An antibody Fv against an N-acetyltransferase

The surface this binder covers is a stretch of beta strand, with a short helix and neighbouring loops, on an N-acetyltransferase from a Candidatus Verstraetearchaeota archaeon. It mixes positively charged side chains with hydrophobic ones. Every structure and every effect on binding here is a computed estimate, and nothing has been measured.

Target sequence: MSARNQESTYKPIIRESQGLIFIRLAPGKYAFLRYSVNEGKMFINEAYTPEEYRGRGLATKLMEAAVSYAKERNLKIIPVCSFARHYLNKHPELSNLFEQA

Starting Fv, our first lead: VH: DVQLQESGPSLVKPSQTLSLTCSVTGDSIRFYFWSWIRKFPGNRLEYMGYVYYDGESEYNPSLKSRISITRDTSKNQYYLDLNSVTTEDTATYYCANDDPEYWGQGTLVTVSA VL: DIVLTQSPATLSVTPGNSVSLSCRASQSVLFFLHWYQQKSHESPRLLIKATDVLNSGIPSRFSGSGSGTDFTLSINSVETEDFGMYFCQQEFSSNYTFGGGTKLEIK

The predicted pose of the binder on its target:
């Protein structure tokens, strides 16, 4: 894949009205996190990357966007899905931002 | 930034192959997604397919048996071949890229005996 | 295929008034819906991407809203240059589909 297209255009977009953080990979192909916000907590409910795009750090980029979003809005993150829990385990420096599901 | 221009015949006979060229300037076709879209009389738009930045193509299932979209990166061009045309294939053909955000001018192709 | 149904088919409006154009999808497309304008003898022009993101160079009197299956393009204070065809297009699936269009014409 072209370096120009992949490196510069893989920026997550947050759709608050839909509880979605996503990256457009190709026509009709998206990597995303689904989240909900309740009582000062951001629940990371689902992470999805199309099989052909796995192994490129896309889910990590999505979680980085979620962390930034939570910090800006003073939210605690509840890692409901398995990827979000895995991310917390790899990032103990973020433990004060996370709570157990 | 990116400009697209369709070229090819304006008249094709039934059962022949319709072949069009899209010439792209302003960026390399090795980037983005490059598609063909057509507009029928009566204002109905139909996505036909696209060629990916690695040269692989994806097609509208309704056309898959008779369509081919290819490219030549050295000429910065990509192509449409539509086999076995009928009068139902009379349309204005557009090349386009991205969402698509950038469209060519369109070229009217009439299929008539 | 995901069918997009636009209504009304024709909308007559006096310049200066505001209008809303409807696009309904046969299944949820989340927010992956785009809006285009096409004037006579011109190529389609992308107005709104992803439901409500105004494309570069498009006047702020255009706006989009909706989600799932129901989407709206709004034009606040229609100008004479706005008359023409409007199409919605879904990009939820790689097999893009377009709506049948709404013709916006002077009353």
């Amino acid at each position: 894949m072209s370096a120009r297209n992949q490196e510069s255009t893989y920026k997550p977009i947050i759709r608050e009205s839909q509880g979605l953080i996503f990256i457009r990979l190709a026509p009709g192909k998206y990597a995303f996190l689904r989240y909900s916000v309740n009582e000062g907590k951001m629940f990371i409910n689902e992470a999805y990357t199309p099989e052909e795009y796995r192994g490129r750090g896309l889910a990590t980029k999505l979680m980085e966007a979620a962390v930034s979003y939570a910090k800006e809005r003073n939210l605690k993150i509840i890692p409901v899905c398995s990827f979000a829990r895995h991310y917390l385990n790899k990032h103990p420096e973020l433990s004060n931002l996370f709570e157990q599901a | 930034d990116v400009q697209l221009q369709e070229s090819g015949p304006s008249l094709v006979k039934p059962s022949q192959t319709l072949s069009l060229t899209c010439s792209v300037t302003g960026d390399s076709i090795r980037f983005y997604f490059w598609s063909w879209i057509r507009k029928f009389p009566g204002n109905r738009l139909e996505y036909m397919g696209y060629v990916y930045y690695d040269g692989e193509s994806e097609y509208n299932p309704s056309l898959k048996s008779r369509i081919s979209i290819t490219r030549d990166t050295s000429k910065n061009q990509y192509y449409l071949d539509l086999n076995s045309v009928t009068t139902e294939d009379t349309a204005t053909y557009y090349c386009a890229n991205d969402d698509p955000e950038y469209w060519g001018q369109g070229t009217l192709v009439t299929v008539s005996a | 295929d995901i069918v997009l149904t636009q209504s009304p088919a024709t909308l007559s409006v006096t310049p200066g008034n505001s209008v809303s154009l409807s696009c309904r999808a046969s299944q949820s497309v989340l927010f992956f819906l785009h809006w285009y304008q096409q004037k006579s003898h011109e190529s389609p022009r992308l107005l709104i991407k992803a439901t409500d993101v105004l494309n570069s160079g498009i006047p702020s009197r255009f706006s989009g809203s909706g989600s799932g299956t129901d989407f709206t393009l709004s034009i606040n204070s229609v100008e004479t240059e706005d008359f023409g065809m409007y199409f919605c297009q879904q990009e939820f699936s790689s097999n893009y589909t377009f709506g049948g269009g709404t013709k916006l014409e002077i009353k």

Residues are numbered sequentially along each chain, without an antibody numbering scheme.

Does changing light-chain aspartate 52 to glycine, glutamate 91 to tyrosine and serine 94 to phenylalanine strengthen binding? Prediction: no, binding gets much weaker. In the lead, Asp52 forms a salt bridge with target Arg15. Glu91 forms another with target Arg24 and also touches Pro27 and Tyr30, while Ser94 only grazes the target's Pro27–Gly28 loop. The variant has no reliable pose. Losing two acids beside arginines may be responsible, but so may the added bulk.

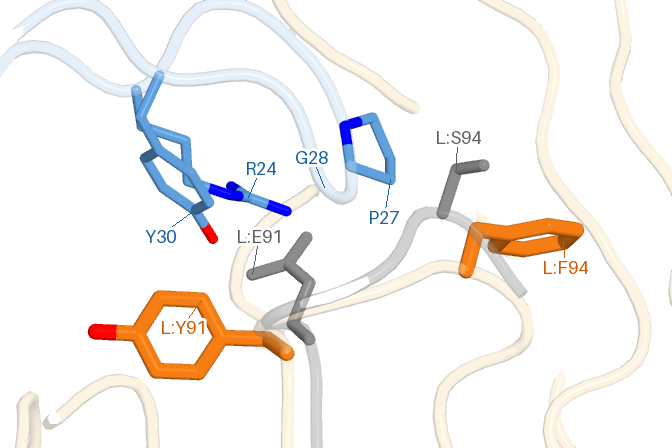
Light-chain glutamate 91 to tyrosine and serine 94 to phenylalanine by target Arg24, Pro27, Gly28 and Tyr30, with old side chains gray, new ones orange and target residues blue. These views use one predicted model apiece and draw its polar contacts as dashes; the discussion ignores those that don't recur across predictions.

Is the heavy-chain tyrosine 52 to phenylalanine variant a stronger binder? Prediction: no, it is weaker. Tyr52 rests against target Ala26, and without its hydroxyl the complex cannot be placed with confidence. That one packing contact does not explain why the hydroxyl should matter.

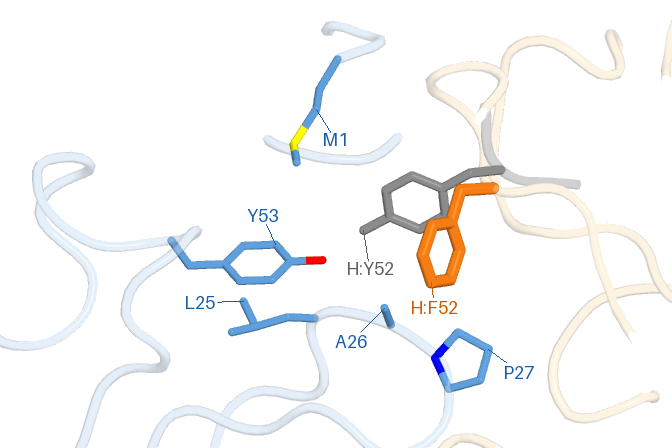
Heavy-chain tyrosine 52 to phenylalanine, overlaid on the lead's pose, near target Leu25, Ala26 and Pro27.

How should we rate light-chain phenylalanines 31, 32 and 92, each to leucine, for affinity? Prediction: negative, most likely. Phe31 lies across target Arg15, Gln18, Leu20 and Phe22, Phe32 meets target Phe22 and Tyr30, and Phe92 sits at the fringe. No dependable pose remains. Leucine is hydrophobic but shorter and without a flat face, so it may fit poorly at one or more of these positions.

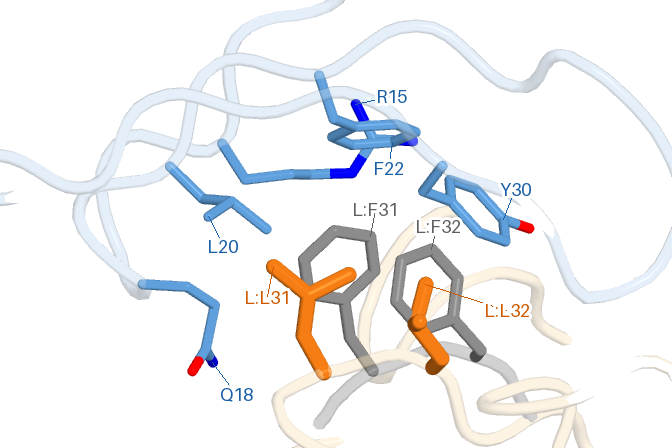
Light-chain phenylalanines 31 and 32 to leucine, with target Arg15, Gln18, Leu20, Phe22 and Tyr30.

With light-chain phenylalanine 32 to serine, would the binder hold on more firmly? Prediction: no, far less firmly. The ring that lay against target Phe22 and Tyr30 is gone, and the binding mode becomes uncertain. A small polar side chain presumably cannot cover these two aromatics.

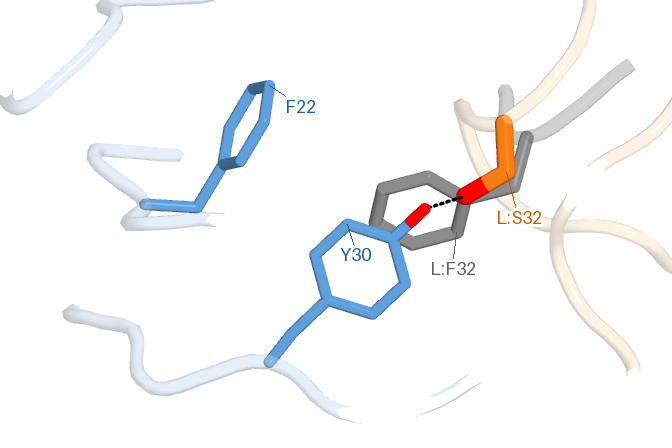
Light-chain phenylalanine 32 to serine beside target Phe22 and Tyr30.

Suppose we change light-chain phenylalanine 31 to glutamate, aspartate 52 to tryptophan and serine 94 to phenylalanine. What happens to binding? Prediction: it decreases sharply. No convincing pose emerges. The variant puts a charge where Phe31 covered target Leu20 and Phe22, removes the acid paired with target Arg15, and adds bulk near the Pro27 loop. Any of these could do harm.

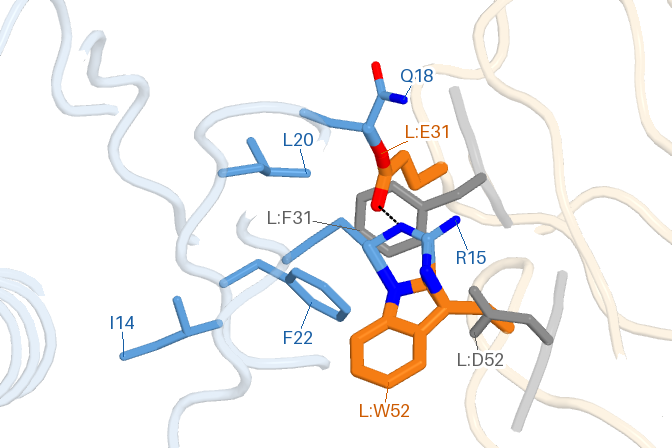
Light-chain phenylalanine 31 to glutamate and aspartate 52 to tryptophan, with target Arg15, Gln18, Leu20 and Phe22.

Does heavy-chain phenylalanine 33 to asparagine strengthen binding? Prediction: no, binding gets much weaker. Phe33 covers target Ala26 and Pro27, whereas the asparagine variant finds no well-defined position. Proline packs well against aromatic faces, and a small amide is probably a poor replacement.

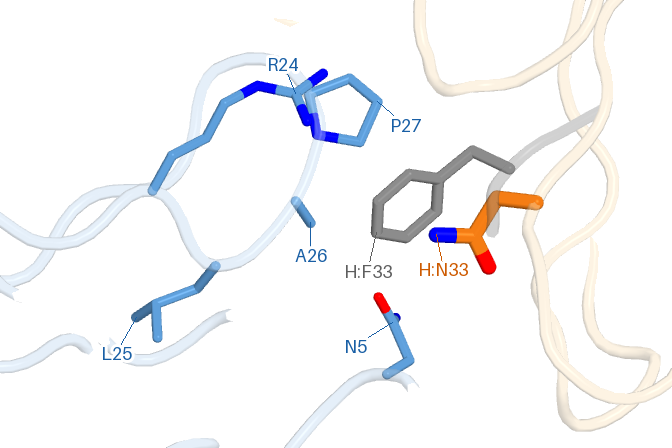
Heavy-chain phenylalanine 33 to asparagine, overlaid on the lead's pose, by target Leu25, Ala26 and Pro27.

Is the light-chain phenylalanine 31 to methionine variant a stronger binder? Prediction: yes, much stronger. Methionine keeps the same target partners, Arg15, Gln18, Leu20 and Phe22, and its neighbours gain contacts. Light-chain Leu30 reaches target Arg34, light-chain Phe32 reaches target Leu20, and light-chain Glu91 hydrogen-bonds to the backbone of target Gly28. A long, flexible hydrophobic side chain may let the whole loop settle better than a rigid ring does. This variant becomes the current lead.

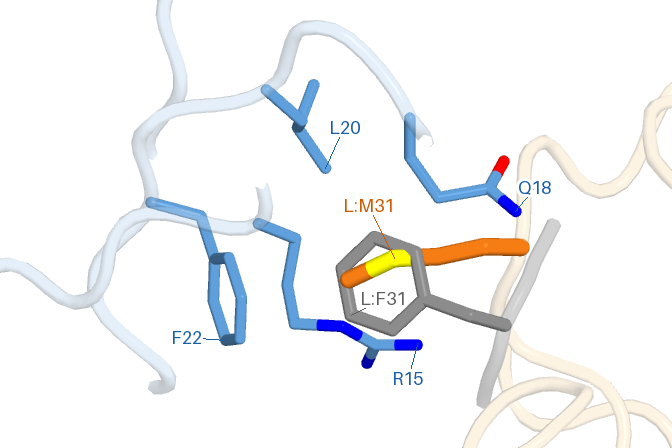
Light-chain phenylalanine 31 to methionine among target Arg15, Gln18, Leu20 and Phe22.

Are heavy-chain tyrosine 32 to leucine, phenylalanine 33 to isoleucine and glutamate 101 to alanine together positive, negative or null for affinity? Prediction: negative, most likely. Position 32 loses its packing on target Ala3 and Arg4, position 33 keeps Pro27 but loses Ala26, and position 101 gives up a faint touch on Met1. Target Lys29 also loses its salt bridge to heavy-chain Glu58 and its contact with light-chain Ser94. Reduced coverage is a plausible cause, though no one substitution can be blamed.

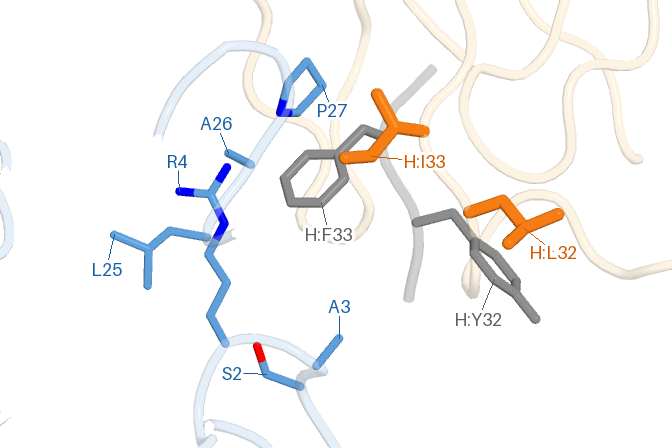
Heavy-chain tyrosine 32 to leucine and phenylalanine 33 to isoleucine, with target Ala3, Arg4, Ala26 and Pro27.

Would heavy-chain aspartate 99 to glutamate give a firmer hold? Prediction: no, about as firm as before. The salt bridge to target Arg24 fades to a marginal contact, and light-chain Ser94 leaves target Lys29. The bridge seems dispensable, perhaps because other acids lie near Arg24. The lead keeps aspartate.

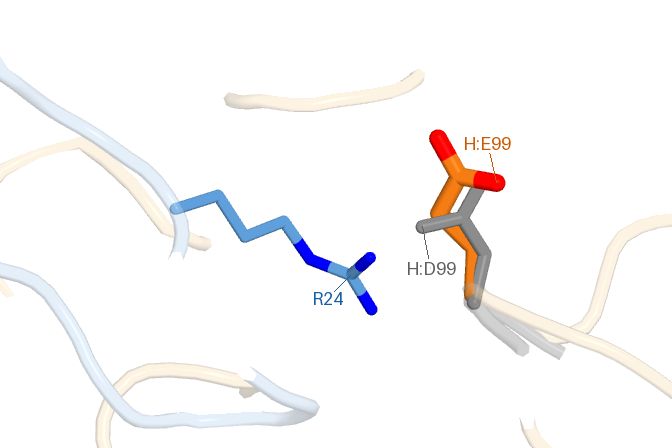
Heavy-chain aspartate 99 to glutamate beside target Arg24.

What happens if we introduce heavy-chain phenylalanine 33 to tyrosine? Prediction: binding stays put. The ring still covers target Ala26 and Pro27, and the hydroxyl adds a hydrogen bond to the backbone of target Leu25. That bond may merely replace one to water, leaving the ring to do the work. Phenylalanine stays.

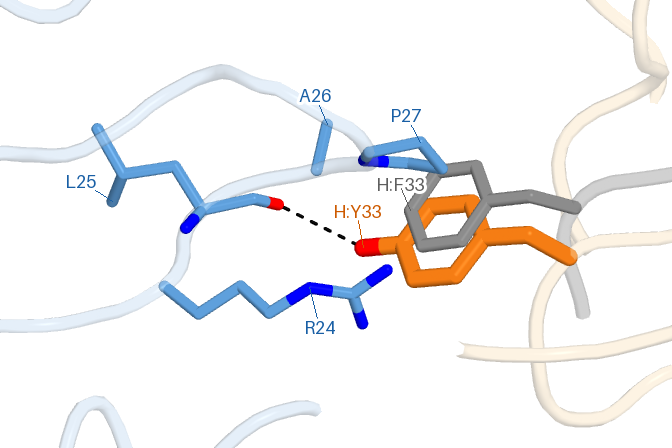
Heavy-chain phenylalanine 33 to tyrosine by target Arg24, Leu25, Ala26 and Pro27.

Does light-chain aspartate 52 to arginine strengthen binding? Prediction: no, binding gets much weaker. The partner of target Arg15 now carries the same charge as Arg15, and no trustworthy pose is found. A salt bridge has probably turned into repulsion.

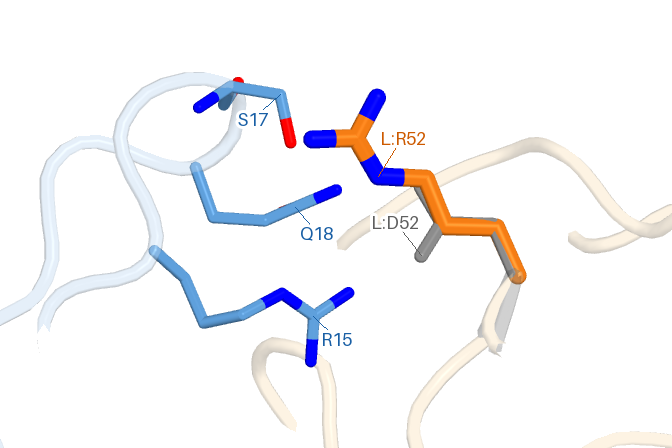
Light-chain aspartate 52 to arginine, overlaid on the lead's pose, near target Arg15, Ser17 and Gln18.

Is the light-chain serine 93 to threonine variant a stronger binder? Prediction: yes, stronger. Both side chains only brush target Gly28, so the contacts do not account for the gain. Threonine's branched side chain might steady the binder's loop. It joins Met31 in the current lead.

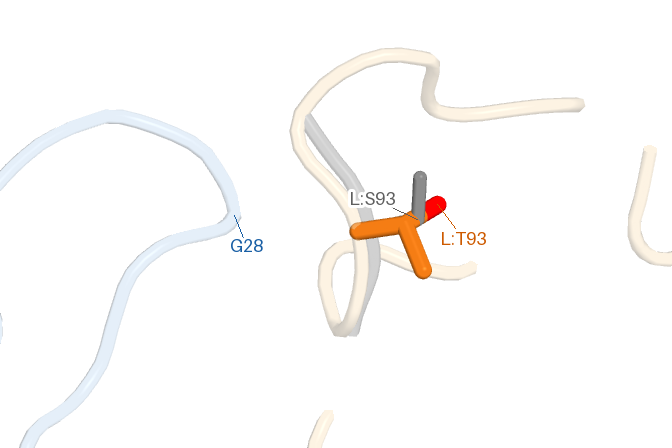
Light-chain serine 93 to threonine next to target Gly28.

How do heavy-chain tyrosine 50 to glutamate, light-chain glutamate 91 to valine and light-chain tyrosine 96 to leucine rate together? Prediction: strongly negative, most likely. Glu50 still touches target Pro27, and Leu96 packs on it where tyrosine only skimmed it. Val91 has backbone hydrogen bonds to target Gly28 and Tyr30 but loses the Arg24 salt bridge, the Pro27 packing and the side-chain bond to Tyr30. Heavy-chain Tyr32 also leaves target Ser2. Removing two rings around the proline and putting a charge there may be costly, but the effects cannot be separated.

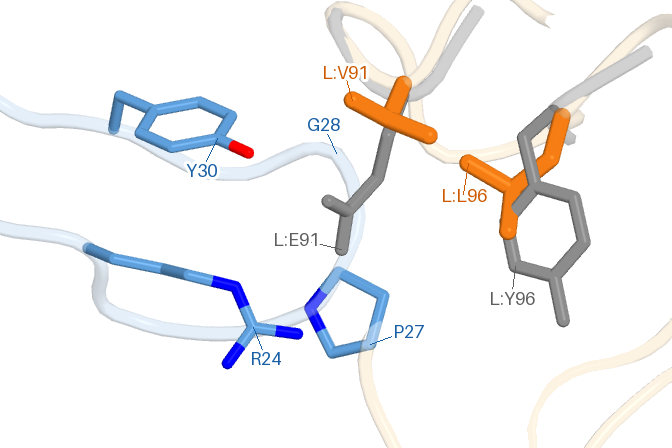
Light-chain glutamate 91 to valine and tyrosine 96 to leucine, with target Arg24, Pro27, Gly28 and Tyr30.

With heavy-chain tyrosine 50 to histidine, would the binder hold on more firmly? Prediction: no, about as firmly as before. Histidine packs against target Pro27 as tyrosine does, suggesting that a smaller flat ring is enough. The lead retains tyrosine.

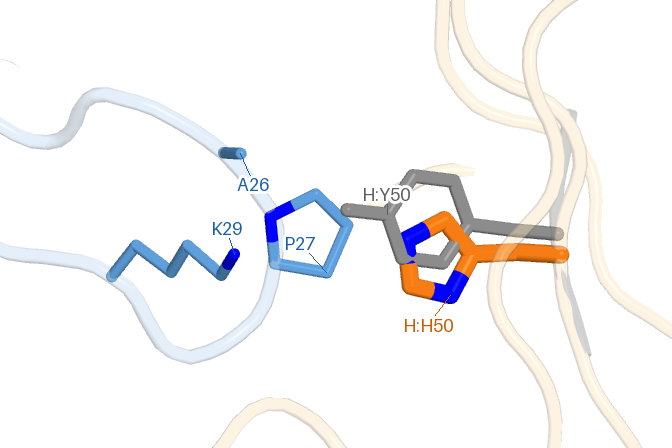
Heavy-chain tyrosine 50 to histidine near target Ala26, Pro27 and Lys29.

Suppose we change light-chain serine 94 to valine. What happens? Prediction: binding stays put. Either residue lies against target Lys29, while heavy-chain Tyr32 slips off target Ser2 in the variant. A little more hydrophobic surface appears to earn nothing here, and serine stays.

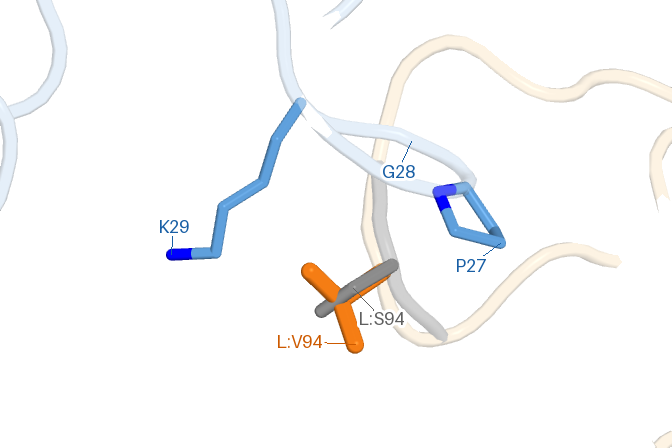
Light-chain serine 94 to valine by target Pro27, Gly28 and Lys29.

Does heavy-chain aspartate 99 to glutamate strengthen binding now that light-chain Thr93 is present? Prediction: no, it stays about the same. Once again the salt bridge to target Arg24 dwindles to a light touch at no evident cost, and the lead is unchanged.

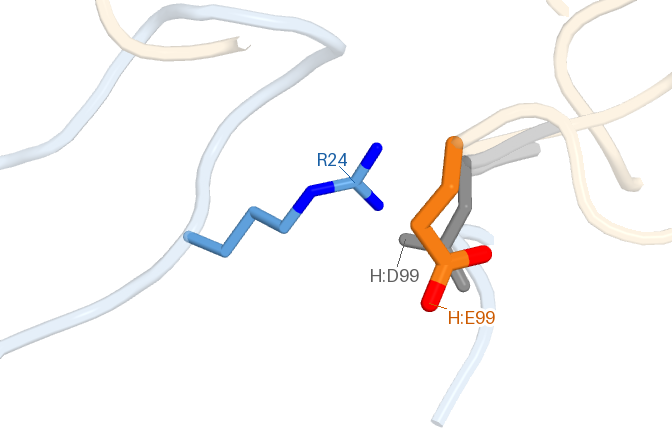
Heavy-chain aspartate 99 to glutamate, with target Arg24.

Is the light-chain phenylalanine 32 to isoleucine variant a stronger binder? Prediction: no, it is much weaker. Phenylalanine spans target Leu20, Phe22 and Tyr30, but isoleucine reaches only Tyr30. Light-chain Glu91 also trades its backbone hydrogen bond to Tyr30 for packing. Taken with serine, this suggests that the position needs the ring's size and shape as well as its hydrophobicity.

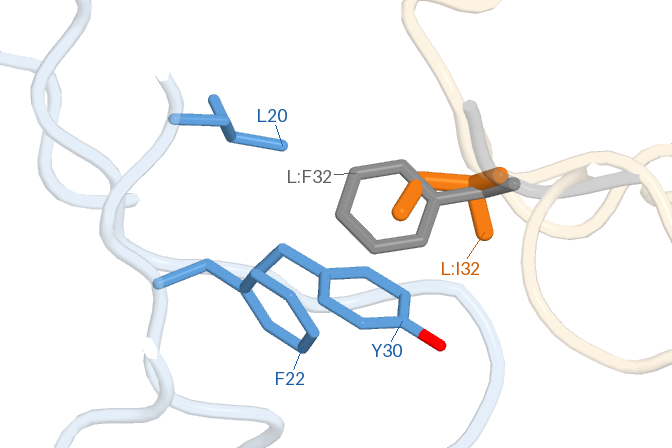
Light-chain phenylalanine 32 to isoleucine facing target Leu20, Phe22 and Tyr30.

How should we rate heavy-chain aspartate 99 to glutamate combined with light-chain aspartate 52 to glutamate and glutamate 91 to alanine? Prediction: positive, most likely. The longer Glu52 keeps the salt bridge to target Arg15, packs along it and hydrogen-bonds to target Ser17. Ala91 retains only the backbone bond to target Tyr30, and Glu99 has no steady contact. Light-chain Phe92 now packs on Tyr30 and light-chain Tyr96 hydrogen-bonds to target Arg24, while heavy-chain Glu58 loses target Lys29.

Arg24 thus gives up two salt bridges, yet predicted binding improves, so it may have had more acidic partners than it needed. Since Glu99 alone is neutral, the gain probably involves the light-chain substitutions, though neither is tested alone. All three are carried forward.

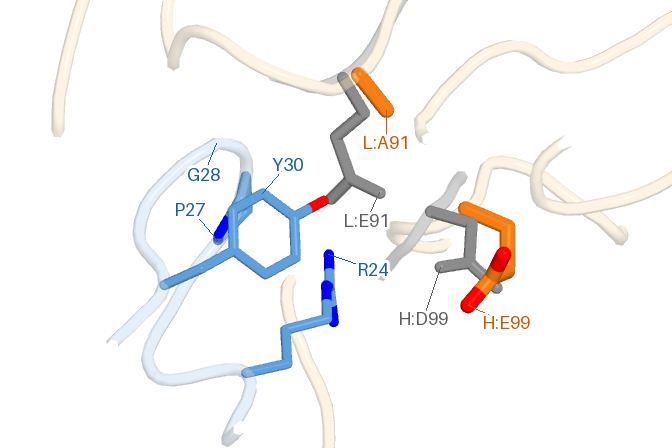
Light-chain glutamate 91 to alanine and heavy-chain aspartate 99 to glutamate, with target Arg24, Pro27, Gly28 and Tyr30.

That variant is the best design overall, predicted to bind far better than the start and with a confidently modelled interface. It carries light-chain Met31, Glu52, Ala91 and Thr93 and heavy-chain Glu99.

Final sequence: VH: DVQLQESGPSLVKPSQTLSLTCSVTGDSIRFYFWSWIRKFPGNRLEYMGYVYYDGESEYNPSLKSRISITRDTSKNQYYLDLNSVTTEDTATYYCANDEPEYWGQGTLVTVSA VL: DIVLTQSPATLSVTPGNSVSLSCRASQSVLMFLHWYQQKSHESPRLLIKATEVLNSGIPSRFSGSGSGTDFTLSINSVETEDFGMYFCQQAFTSNYTFGGGTKLEIK

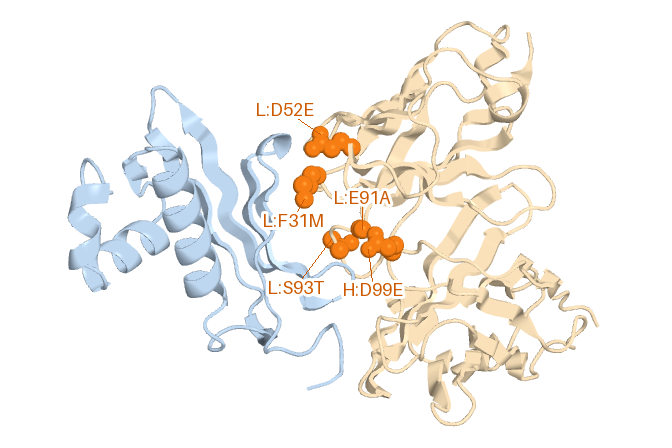
The final complex, with the target pale blue, the binder pale orange and side chains that differ from the start as orange spheres.

So what does this target want? Over its Leu20, Phe22 and Tyr30 patch, the predictions favor a flexible methionine at light-chain 31 and an aromatic ring at light-chain 32. Around its Ala26 and Pro27 they favor rings: phenylalanine or tyrosine at heavy-chain 33, tyrosine or histidine at heavy-chain 50, and tyrosine at heavy-chain 52.

For target Arg15, they favor an acid at light-chain 52. Target Arg24 appears well served by heavy-chain Asp98 and light-chain Tyr96, with alanine at light-chain 91 still making the backbone bond to target Tyr30. Threonine is favored at light-chain 93, for reasons the contacts leave open.

The predictions argue against a positive charge facing Arg15, against small polar residues in place of the key rings, against isoleucine at light-chain 32, and against assuming that every extra salt bridge or hydrogen bond helps.